Nanobody variants against the damage-inducible protein DinB

The target is the damage-inducible protein DinB from Mucilaginibacter: MMKNYFIRLFNYDAHANRQMNGLIAQFGGLEKSRGWMAHLLAAQQIWLLRCKNLPAPGVPLWPDNSTEEMTGFITANHADWLSYLETLQPQNFDRVITYKTLKGDGFENTLSDILAHVINHGTHHRAQIGQHLKQAGATLPANDYILYVRDLEKTTS

The starting nanobody, numbered sequentially along its chain: EVQLVESGGGLVQPGGSLRLSCAASGFDISLYFLSWVRQAPGKGLEWIGRIKDSGSTDYNPSLQSLVTISRDNSKNTLYLQMNSLRAEDTATYYCARELIFSGGPYYWGQGTTVTVSS

The predicted pose of the binder on its target:
């Protein structure tokens, strides 16, 4: 139940990231939005490393990645996250993950809270990207999560 | 688990050629940036080049004419072809999977040693 729910959320996250990255590419010269997309994707990988109890370097403030590179990064992060989620058993979602920041400050969170944070963090930064795109004259697609779910139900019926 | 294992090192004469292999497991190499790095005895790390998820390559300009990076996605294996080897090419050679946010090499192999000597 939890596993399949988070798999659906991460599928949505990749879908939404592809839409926003595609719009950033169309409008050119959107460095701030490219930076937010790159930060979003870097944070996803850092959180996955923490969940796996692997060293997690700091997230760069202004990563210099092209939208073409980020198309690949969205796919890579999605593949890594699905591979990890597929290994989980129901009891693992309440497991406490211990991690440290670059400065050595220690924190503990449940896996379920970390997964929710990764999804919410993505939504937060896509909202920032959306505002920037609107200022540049873009018309944003209707891409709320509930619309994504409605589309899934149409393809299964 | 992400693993990278280099092979193909050894003794080679000056002017010779050598192809190094890097067998990857735990991930699909076609989705990631992969790099080769070397360390000569008593020296720091020297970045050789990378192959991107697209298949395109970037090289250290000082080594560009001497090396070729390639991969075989069906074997999940990365290659480094080296030609016209000289004594200064004696080093331990590492392959690595890069982090996506310009973090550079992150998952490293154990290395394979190349000795160029008469």
């Amino acid at each position: 139940m939890m596993k399949n729910y988070f798999i659906r959320l991460f599928n949505y996250d990749a879908h939404a990231n592809r839409q926003m990255n595609g719009l950033i590419a169309q409008f050119g010269g959107l460095e701030k939005s490219r930076g937010w997309m790159a930060h979003l994707l870097a944070a996803q990988q850092i959180w996955l490393l923490r969940c796996k109890n692997l060293p997690a370097p700091g997230v760069p403030l202004w990563p210099d990645n092209s939208t073409e590179e980020m198309t690949g990064f969205i796919t890579a992060n999605h593949a890594d996250w699905l591979s990890y989620l597929e290994t989980l058993q129901p009891q693992n979602f309440d497991r406490v993950i211990t991690y440290k920041t670059l400065k050595g400050d220690g924190f503990e969170n449940t896996l379920s809270d970390i997964l929710a944070h990764v999804i919410n963090h993505g939504t937060h930064h896509r909202a920032q990207i959306g505002q920037h795109l609107k200022q540049a004259g873009a018309t944003l697609p209707a891409n709320d999560y509930i619309l994504y779910v409605r589309d899934l139900e149409k393809t299964t019926s | 688990e992400v693993q990278l294992v280099e092979s193909g090192g050894g003794l080679v004469q000056p002017g010779g050629s050598l192809r190094l292999s890097c067998a990857a497991s735990g991930f699909d190499i076609s989705l990631y940036f992969l790099s080769w790095v070397r360390q000569a005895p008593g020296k720091g790390l020297e970045w050789i080049g990378r192959i991107k998820d697209s298949g395109s390559t970037d090289y250290n300009p000082s080594l560009q004419s001497l090396v070729t990076i390639s991969r075989d996605n069906s074997k999940n294996t990365l290659y480094l072809q080296m030609n016209s080897l000289r004594a200064e090419d004696t080093a331990t050679y590492y392959c690595a999977r890069e982090l996506i946010f310009s973090g550079g090499p992150y998952y490293w192999g154990q290395g394979t040693t190349v000795t160029v000597s008469s």

All structures and binding effects described here are computed predictions, not measurements.

The first candidate is Tyr32Thr in CDR1, where the tyrosine lies against target Ala76 and Asp80 and hydrogen-bonds to the latter. Taken alone, this variant is predicted to bind less tightly than the running best, here the starting design. It has no reliable placement on the target, plausibly because threonine cannot reach as far.

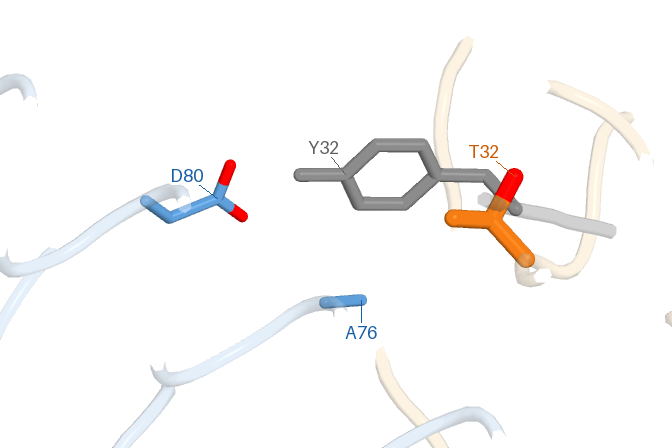
Tyr32Thr beside target Ala76 and Asp80, with the old side chain gray, the new one orange and target residues blue. In every panel, a dashed line is a polar contact in that particular model; the text goes by what most predictions agree on, which may be fewer bonds.

Asp28Thr, Ile100Leu and Phe101Leu come together. Binder Asp28 has no consistent partner, but in CDR3, Ile100 touches target Gln45 and Phe73, its backbone hydrogen-bonding to Gln45, and Phe101 covers target Ala42. Carrying these edits, the binder forms a weaker predicted interaction than the running best. No clear binding mode emerges; side-chain shape may matter in CDR3, though the edits cannot be separated.

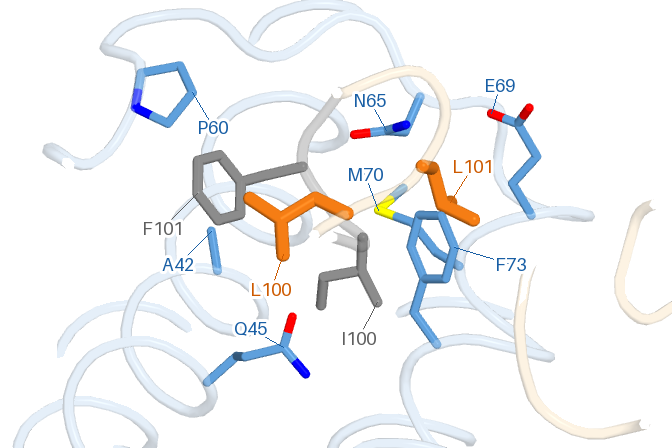
Ile100Leu and Phe101Leu overlaid on the earlier pose, near target Ala42, Gln45 and Phe73.

Leu99Asn replaces a CDR3 leucine resting on target Gln45 and Pro57. According to the prediction, it binds worse than the running best. Its position is uncertain, and a polar amide probably substitutes poorly for hydrocarbon against a proline ring.

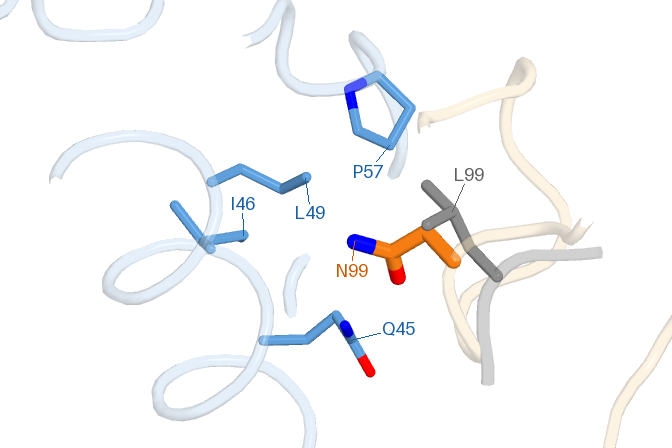
Leu99Asn among target Gln45, Ile46, Leu49 and Pro57.

The next candidate combines Tyr32Lys, Arg97Lys and Phe101Met. Binder Tyr32 and Arg97 hold target Asp80 by a hydrogen bond and a salt bridge, respectively, while Phe101 meets target Ala42. Predicted binding is diminished, with no dependable pose. Two lysines may fail to reproduce the geometry around Asp80, but the methionine could also be responsible.

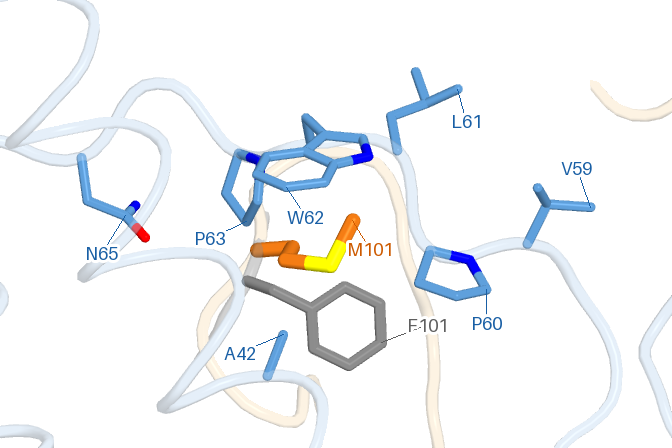
Phe101Met near target Ala42, Pro63 and Asn65.

Tyr107Leu changes a CDR3 tyrosine that only grazes target Leu49 and Leu54. On its own, it is expected to bind less tightly than the running best. The complex is poorly defined, and such marginal contacts do not readily explain the loss.

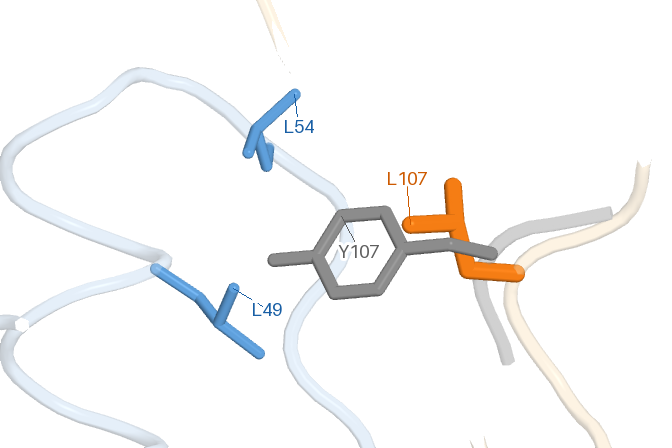
Tyr107Leu superimposed on the earlier pose, beside target Leu49 and Leu54.

Phe101Arg puts a charge where the binder's ring meets target Ala42. With this edit, the modelled interaction is weaker than that of the running best. The binder finds no convincing fit, perhaps because alanine offers nothing to compensate a partly buried charge.

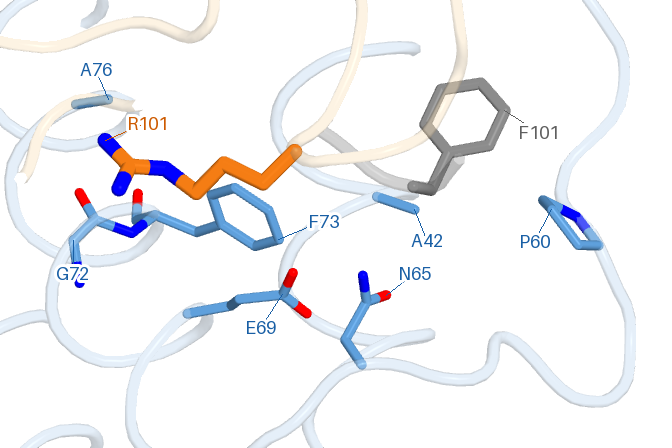
Phe101Arg laid onto the earlier pose, near target Ala42, Asn65 and Phe73.

Ser56Arg alters a CDR2 serine with no persistent target contact. The prediction has this variant binding better, and it becomes the running best. The arginine has no regular partner in this model either, so direct contacts do not explain the gain.

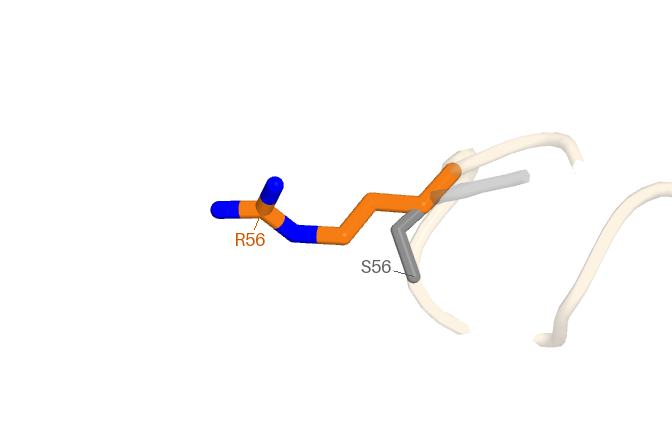
Ser56Arg, with no target residue close enough to draw.

On that background, Tyr106Met replaces a CDR3 tyrosine that leans on target Leu49 and hydrogen-bonds to the Pro55 backbone. Computed binding is greatly diminished, and the pose is unresolved. A flexible methionine presumably cannot stand in for the broad, rigid ring.

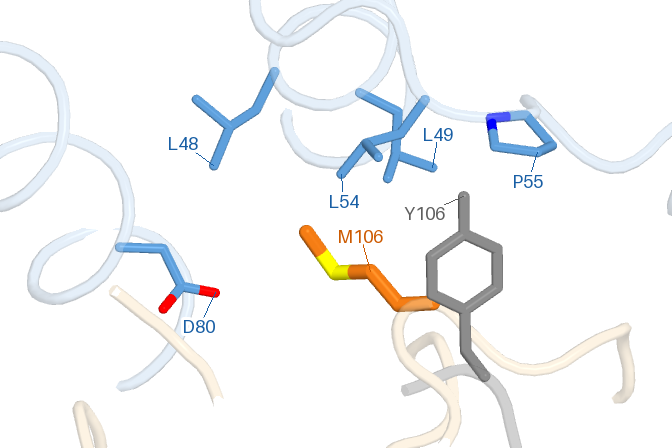
Tyr106Met near target Leu49, Leu54 and Pro55.

Leu99Trp enlarges the binder's leucine, which now sits among target Gln45, Leu49 and Pro57. Taken alone, the variant is predicted to bind far less tightly than the running best. It cannot be placed reliably; the indole is probably too bulky for this site.

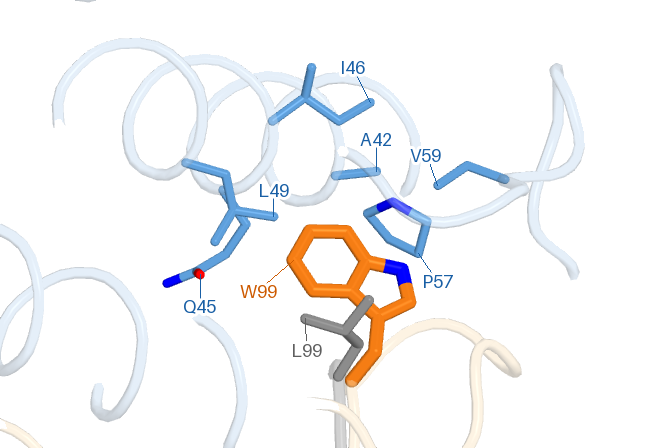
Leu99Trp among target Gln45, Leu49, Pro57 and Val59.

Tyr107Leu returns on the Arg56 background, where the binder's tyrosine rests against target Leu54. Carrying it, the binder forms a far weaker predicted interaction than the running best. Again there is no settled pose, and the shorter leucine may be unable to reach Leu54.

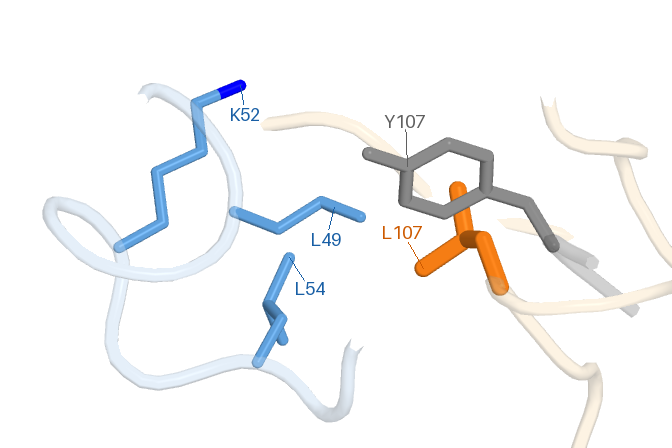
Tyr107Leu beside target Leu49, Lys52 and Leu54.

Gly26Lys, Asp53Asn and Gly104Val place one edit in each CDR. Binder Gly26 brushes target Ser83, Asp53 skims target Gly72, and Gly104 has no lasting contact. According to the prediction, this candidate binds far better, and all three edits enter the running best. Lys26 finds no steady partner, Asn53 lies against target Glu69 and hydrogen-bonds to its backbone, and Val104 covers target Pro57. In CDR1, Leu31 picks up target Ala76 and Phe33 picks up Glu69 and Phe73, while Tyr32 loses its packing against Asp80. Removing a negative charge beside a glutamate and adding hydrocarbon against a proline could both help, but neither effect is isolated.

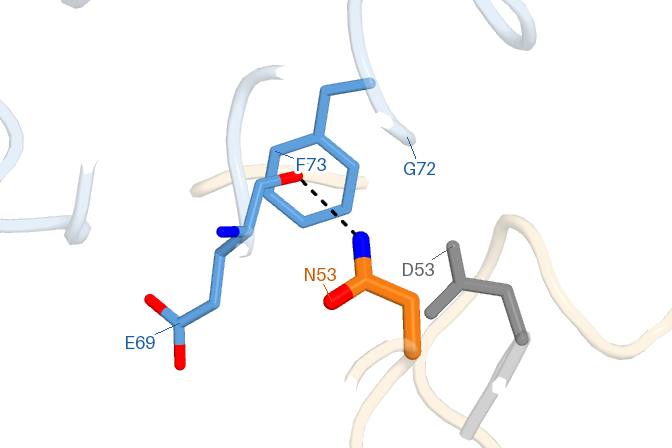
Asp53Asn near target Glu69, Gly72 and Phe73.

Phe33Ile, Asn53Ser and Tyr106Lys follow as a set. Binder Phe33 touches target Glu69 and Phe73, Asn53 bonds to the Glu69 backbone, and Tyr106 engages target Leu49, Pro55 and Pro57. Predicted binding is sharply diminished relative to the running best. No trustworthy pose results, possibly because two contact patches are disturbed at once; each edit's share is unknown.

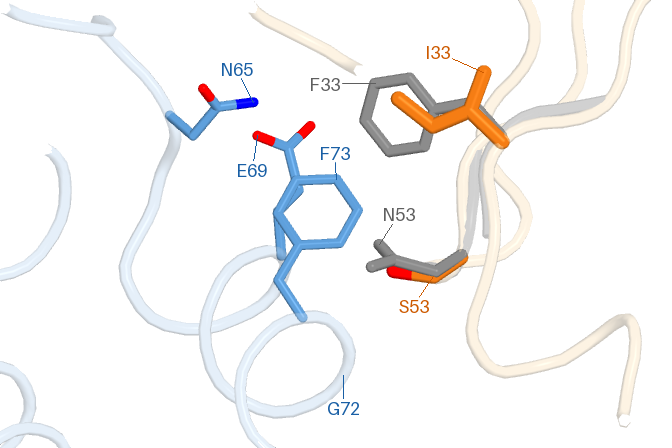
Phe33Ile and Asn53Ser overlaid on the earlier pose, near target Glu69 and Phe73.

Tyr106Trp exchanges the binder ring that lies on target Leu49 and Pro57 and hydrogen-bonds to the Pro55 backbone. This variant is expected to bind about as tightly as the running best, which keeps its tyrosine. Tryptophan lies against Pro55 and Pro57 without the hydrogen bond, suggesting that a larger aromatic face can make up for it.

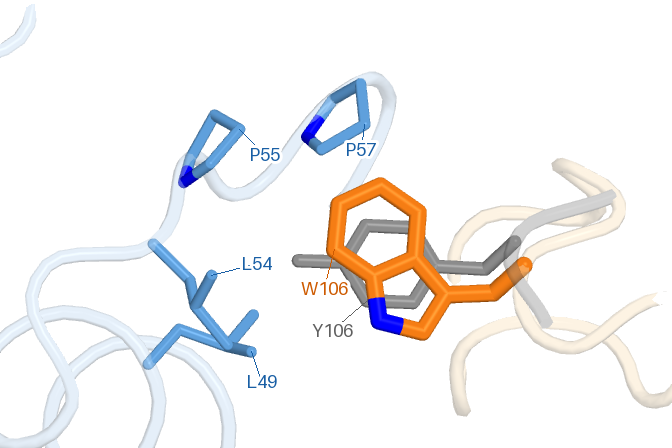
Tyr106Trp beside target Leu49, Pro55 and Pro57.

Tyr106Ile offers those same three target residues a branched aliphatic side chain. With it, the modelled interaction is weaker than that of the running best. Isoleucine keeps only Pro57. Binder Tyr107 gains target Lys52 and Leu54, and Tyr32 packs against target Asp80 again, but binder Phe33, Lys52 and Asn53 each lose an interaction with target Glu69. Without a ring at 106, the nanobody seems to sit differently.

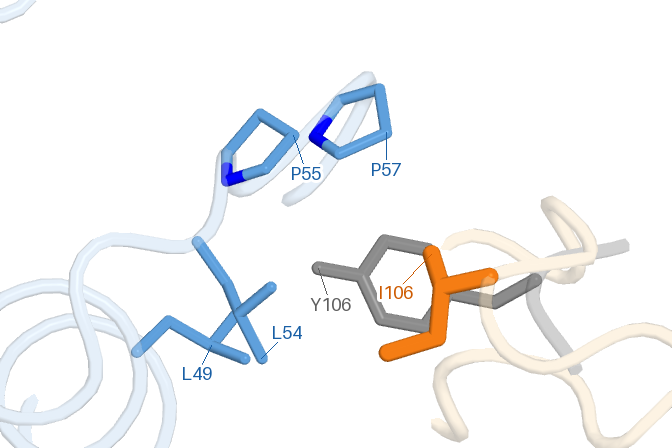
Tyr106Ile beside target Leu49, Pro55 and Pro57.

Leu99Phe changes the binder leucine now surrounded by target Gln45, Leu49, Ala56, Pro57 and Val59. By the prediction, it binds worse than the running best. The ring trades Ala56 for Ile46 and binder Phe101 gains target Met70, but binder Ser102 loses its hold on target Pro57, Gly58 and Val59. The extra bulk may push CDR3 off that target loop, consistent with the tryptophan result at 99.

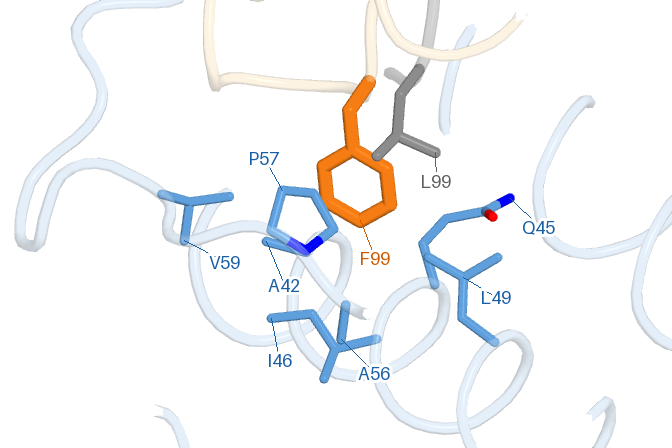
Leu99Phe among target Gln45, Ile46, Leu49, Pro57 and Val59.

Ser54Thr adds a methyl group to a CDR2 serine touching target Glu68. Predicted binding is greatly enhanced, and this candidate becomes the running best. Threonine contacts both Glu68 and Glu69. Its compact branch probably fills a small gap against the target helix and may also steady CDR2.

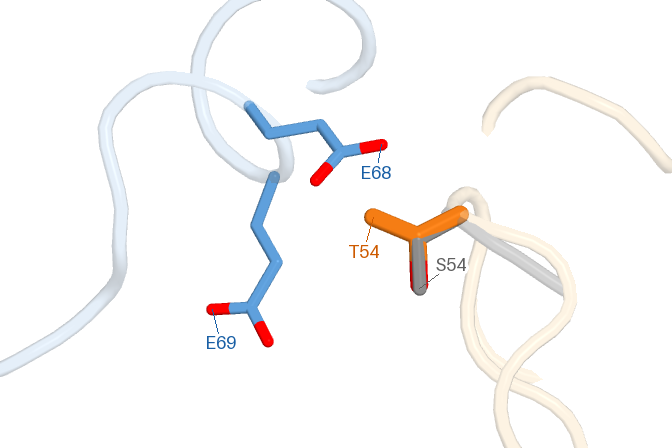
Ser54Thr against target Glu68 and Glu69.

Thr54Tyr, Phe101Thr and Ser102Trp are combined next. Binder Thr54 touches target Glu68 and Glu69; Phe101 nestles among target Leu41, Ala42, Pro63, Asn65 and Phe73; and Ser102 bonds to the target's Pro57 backbone while touching Gly58 and Val59. Taken together, the edits are predicted to leave binding far less tight than in the running best. Tyr54 keeps both glutamates. Thr101 loses Phe73 but makes a backbone hydrogen bond to Asn65, and Trp102 spreads over target Ala42, Gln45, Ile46, Val59 and Pro60, bonding to the Pro60 backbone. Binder Asn53 and Leu99 lose some packing, while Tyr32 gains some. The tryptophan may displace its neighbours, though no single edit can be blamed from this candidate.

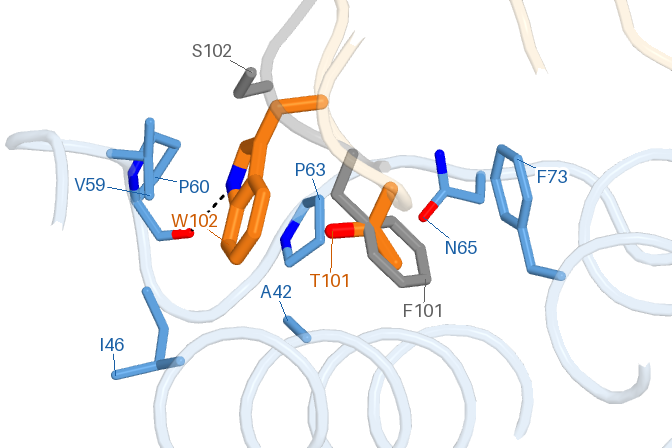
Phe101Thr and Ser102Trp near target Ala42, Ile46, Pro60, Asn65 and Phe73.

Thr54Tyr by itself replaces the binder threonine lying against target Glu68 and Glu69. Carrying it, the binder forms a weaker predicted interaction than the running best. Tyrosine touches both glutamates, but binder Arg56 loses a salt bridge to Glu68 that is present in the running best, and binder Ile100 loses target Ala76. The ring probably crowds this site. The drop is smaller than with the triple edit, implying that the two CDR3 edits jointly added to the cost.

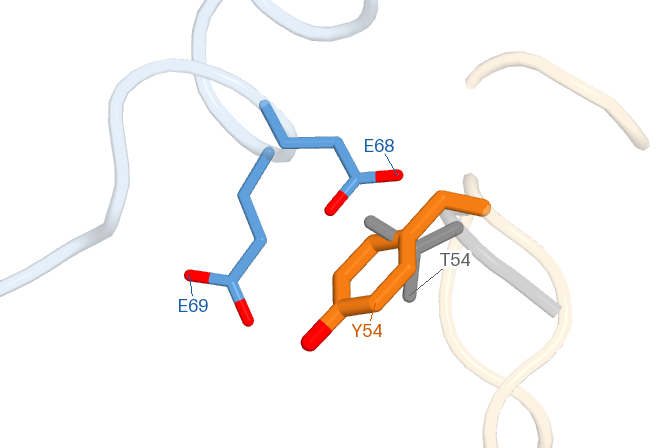
Thr54Tyr against target Glu68 and Glu69.

The best design overall carries Gly26Lys, Asp53Asn, Ser54Thr, Ser56Arg and Gly104Val, has a confidently modelled interface, and is predicted to bind far better than the start: EVQLVESGGGLVQPGGSLRLSCAASKFDISLYFLSWVRQAPGKGLEWIGRIKNTGRTDYNPSLQSLVTISRDNSKNTLYLQMNSLRAEDTATYYCARELIFSGVPYYWGQGTTVTVSS

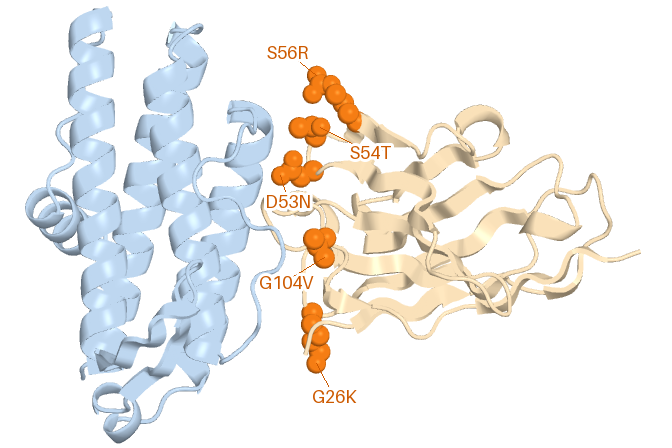
The whole final complex, target pale blue and binder pale orange, with side chains that differ from the start as orange spheres.

The predictions favor a largely hydrophobic CDR3 fitted between the target helix bearing Ala42, Gln45 and Leu49 and the loop around Pro57. That means leucine at binder position 99, phenylalanine at 101, tyrosine or tryptophan at 106, and tyrosine retained at 107. Binder Ile100, Ser102 and Val104 complete this patch, although they were changed only in combinations. Along the other target helix, binder Tyr32 and Arg97 hold Asp80, while Leu31 and Phe33 supply nonpolar packing. Facing target Glu68 and Glu69, the favored CDR2 has compact neutral residues, Asn53 and Thr54, flanked by positive Lys52 and Arg56.

The predictions argue against an aromatic ring or a polar amide at binder position 99, arginine at 101, nonaromatic replacements at 106 or 107, a short side chain at 32, and a bulky ring at 54. A larger side chain appears useful only when it leaves its neighbours' contacts intact.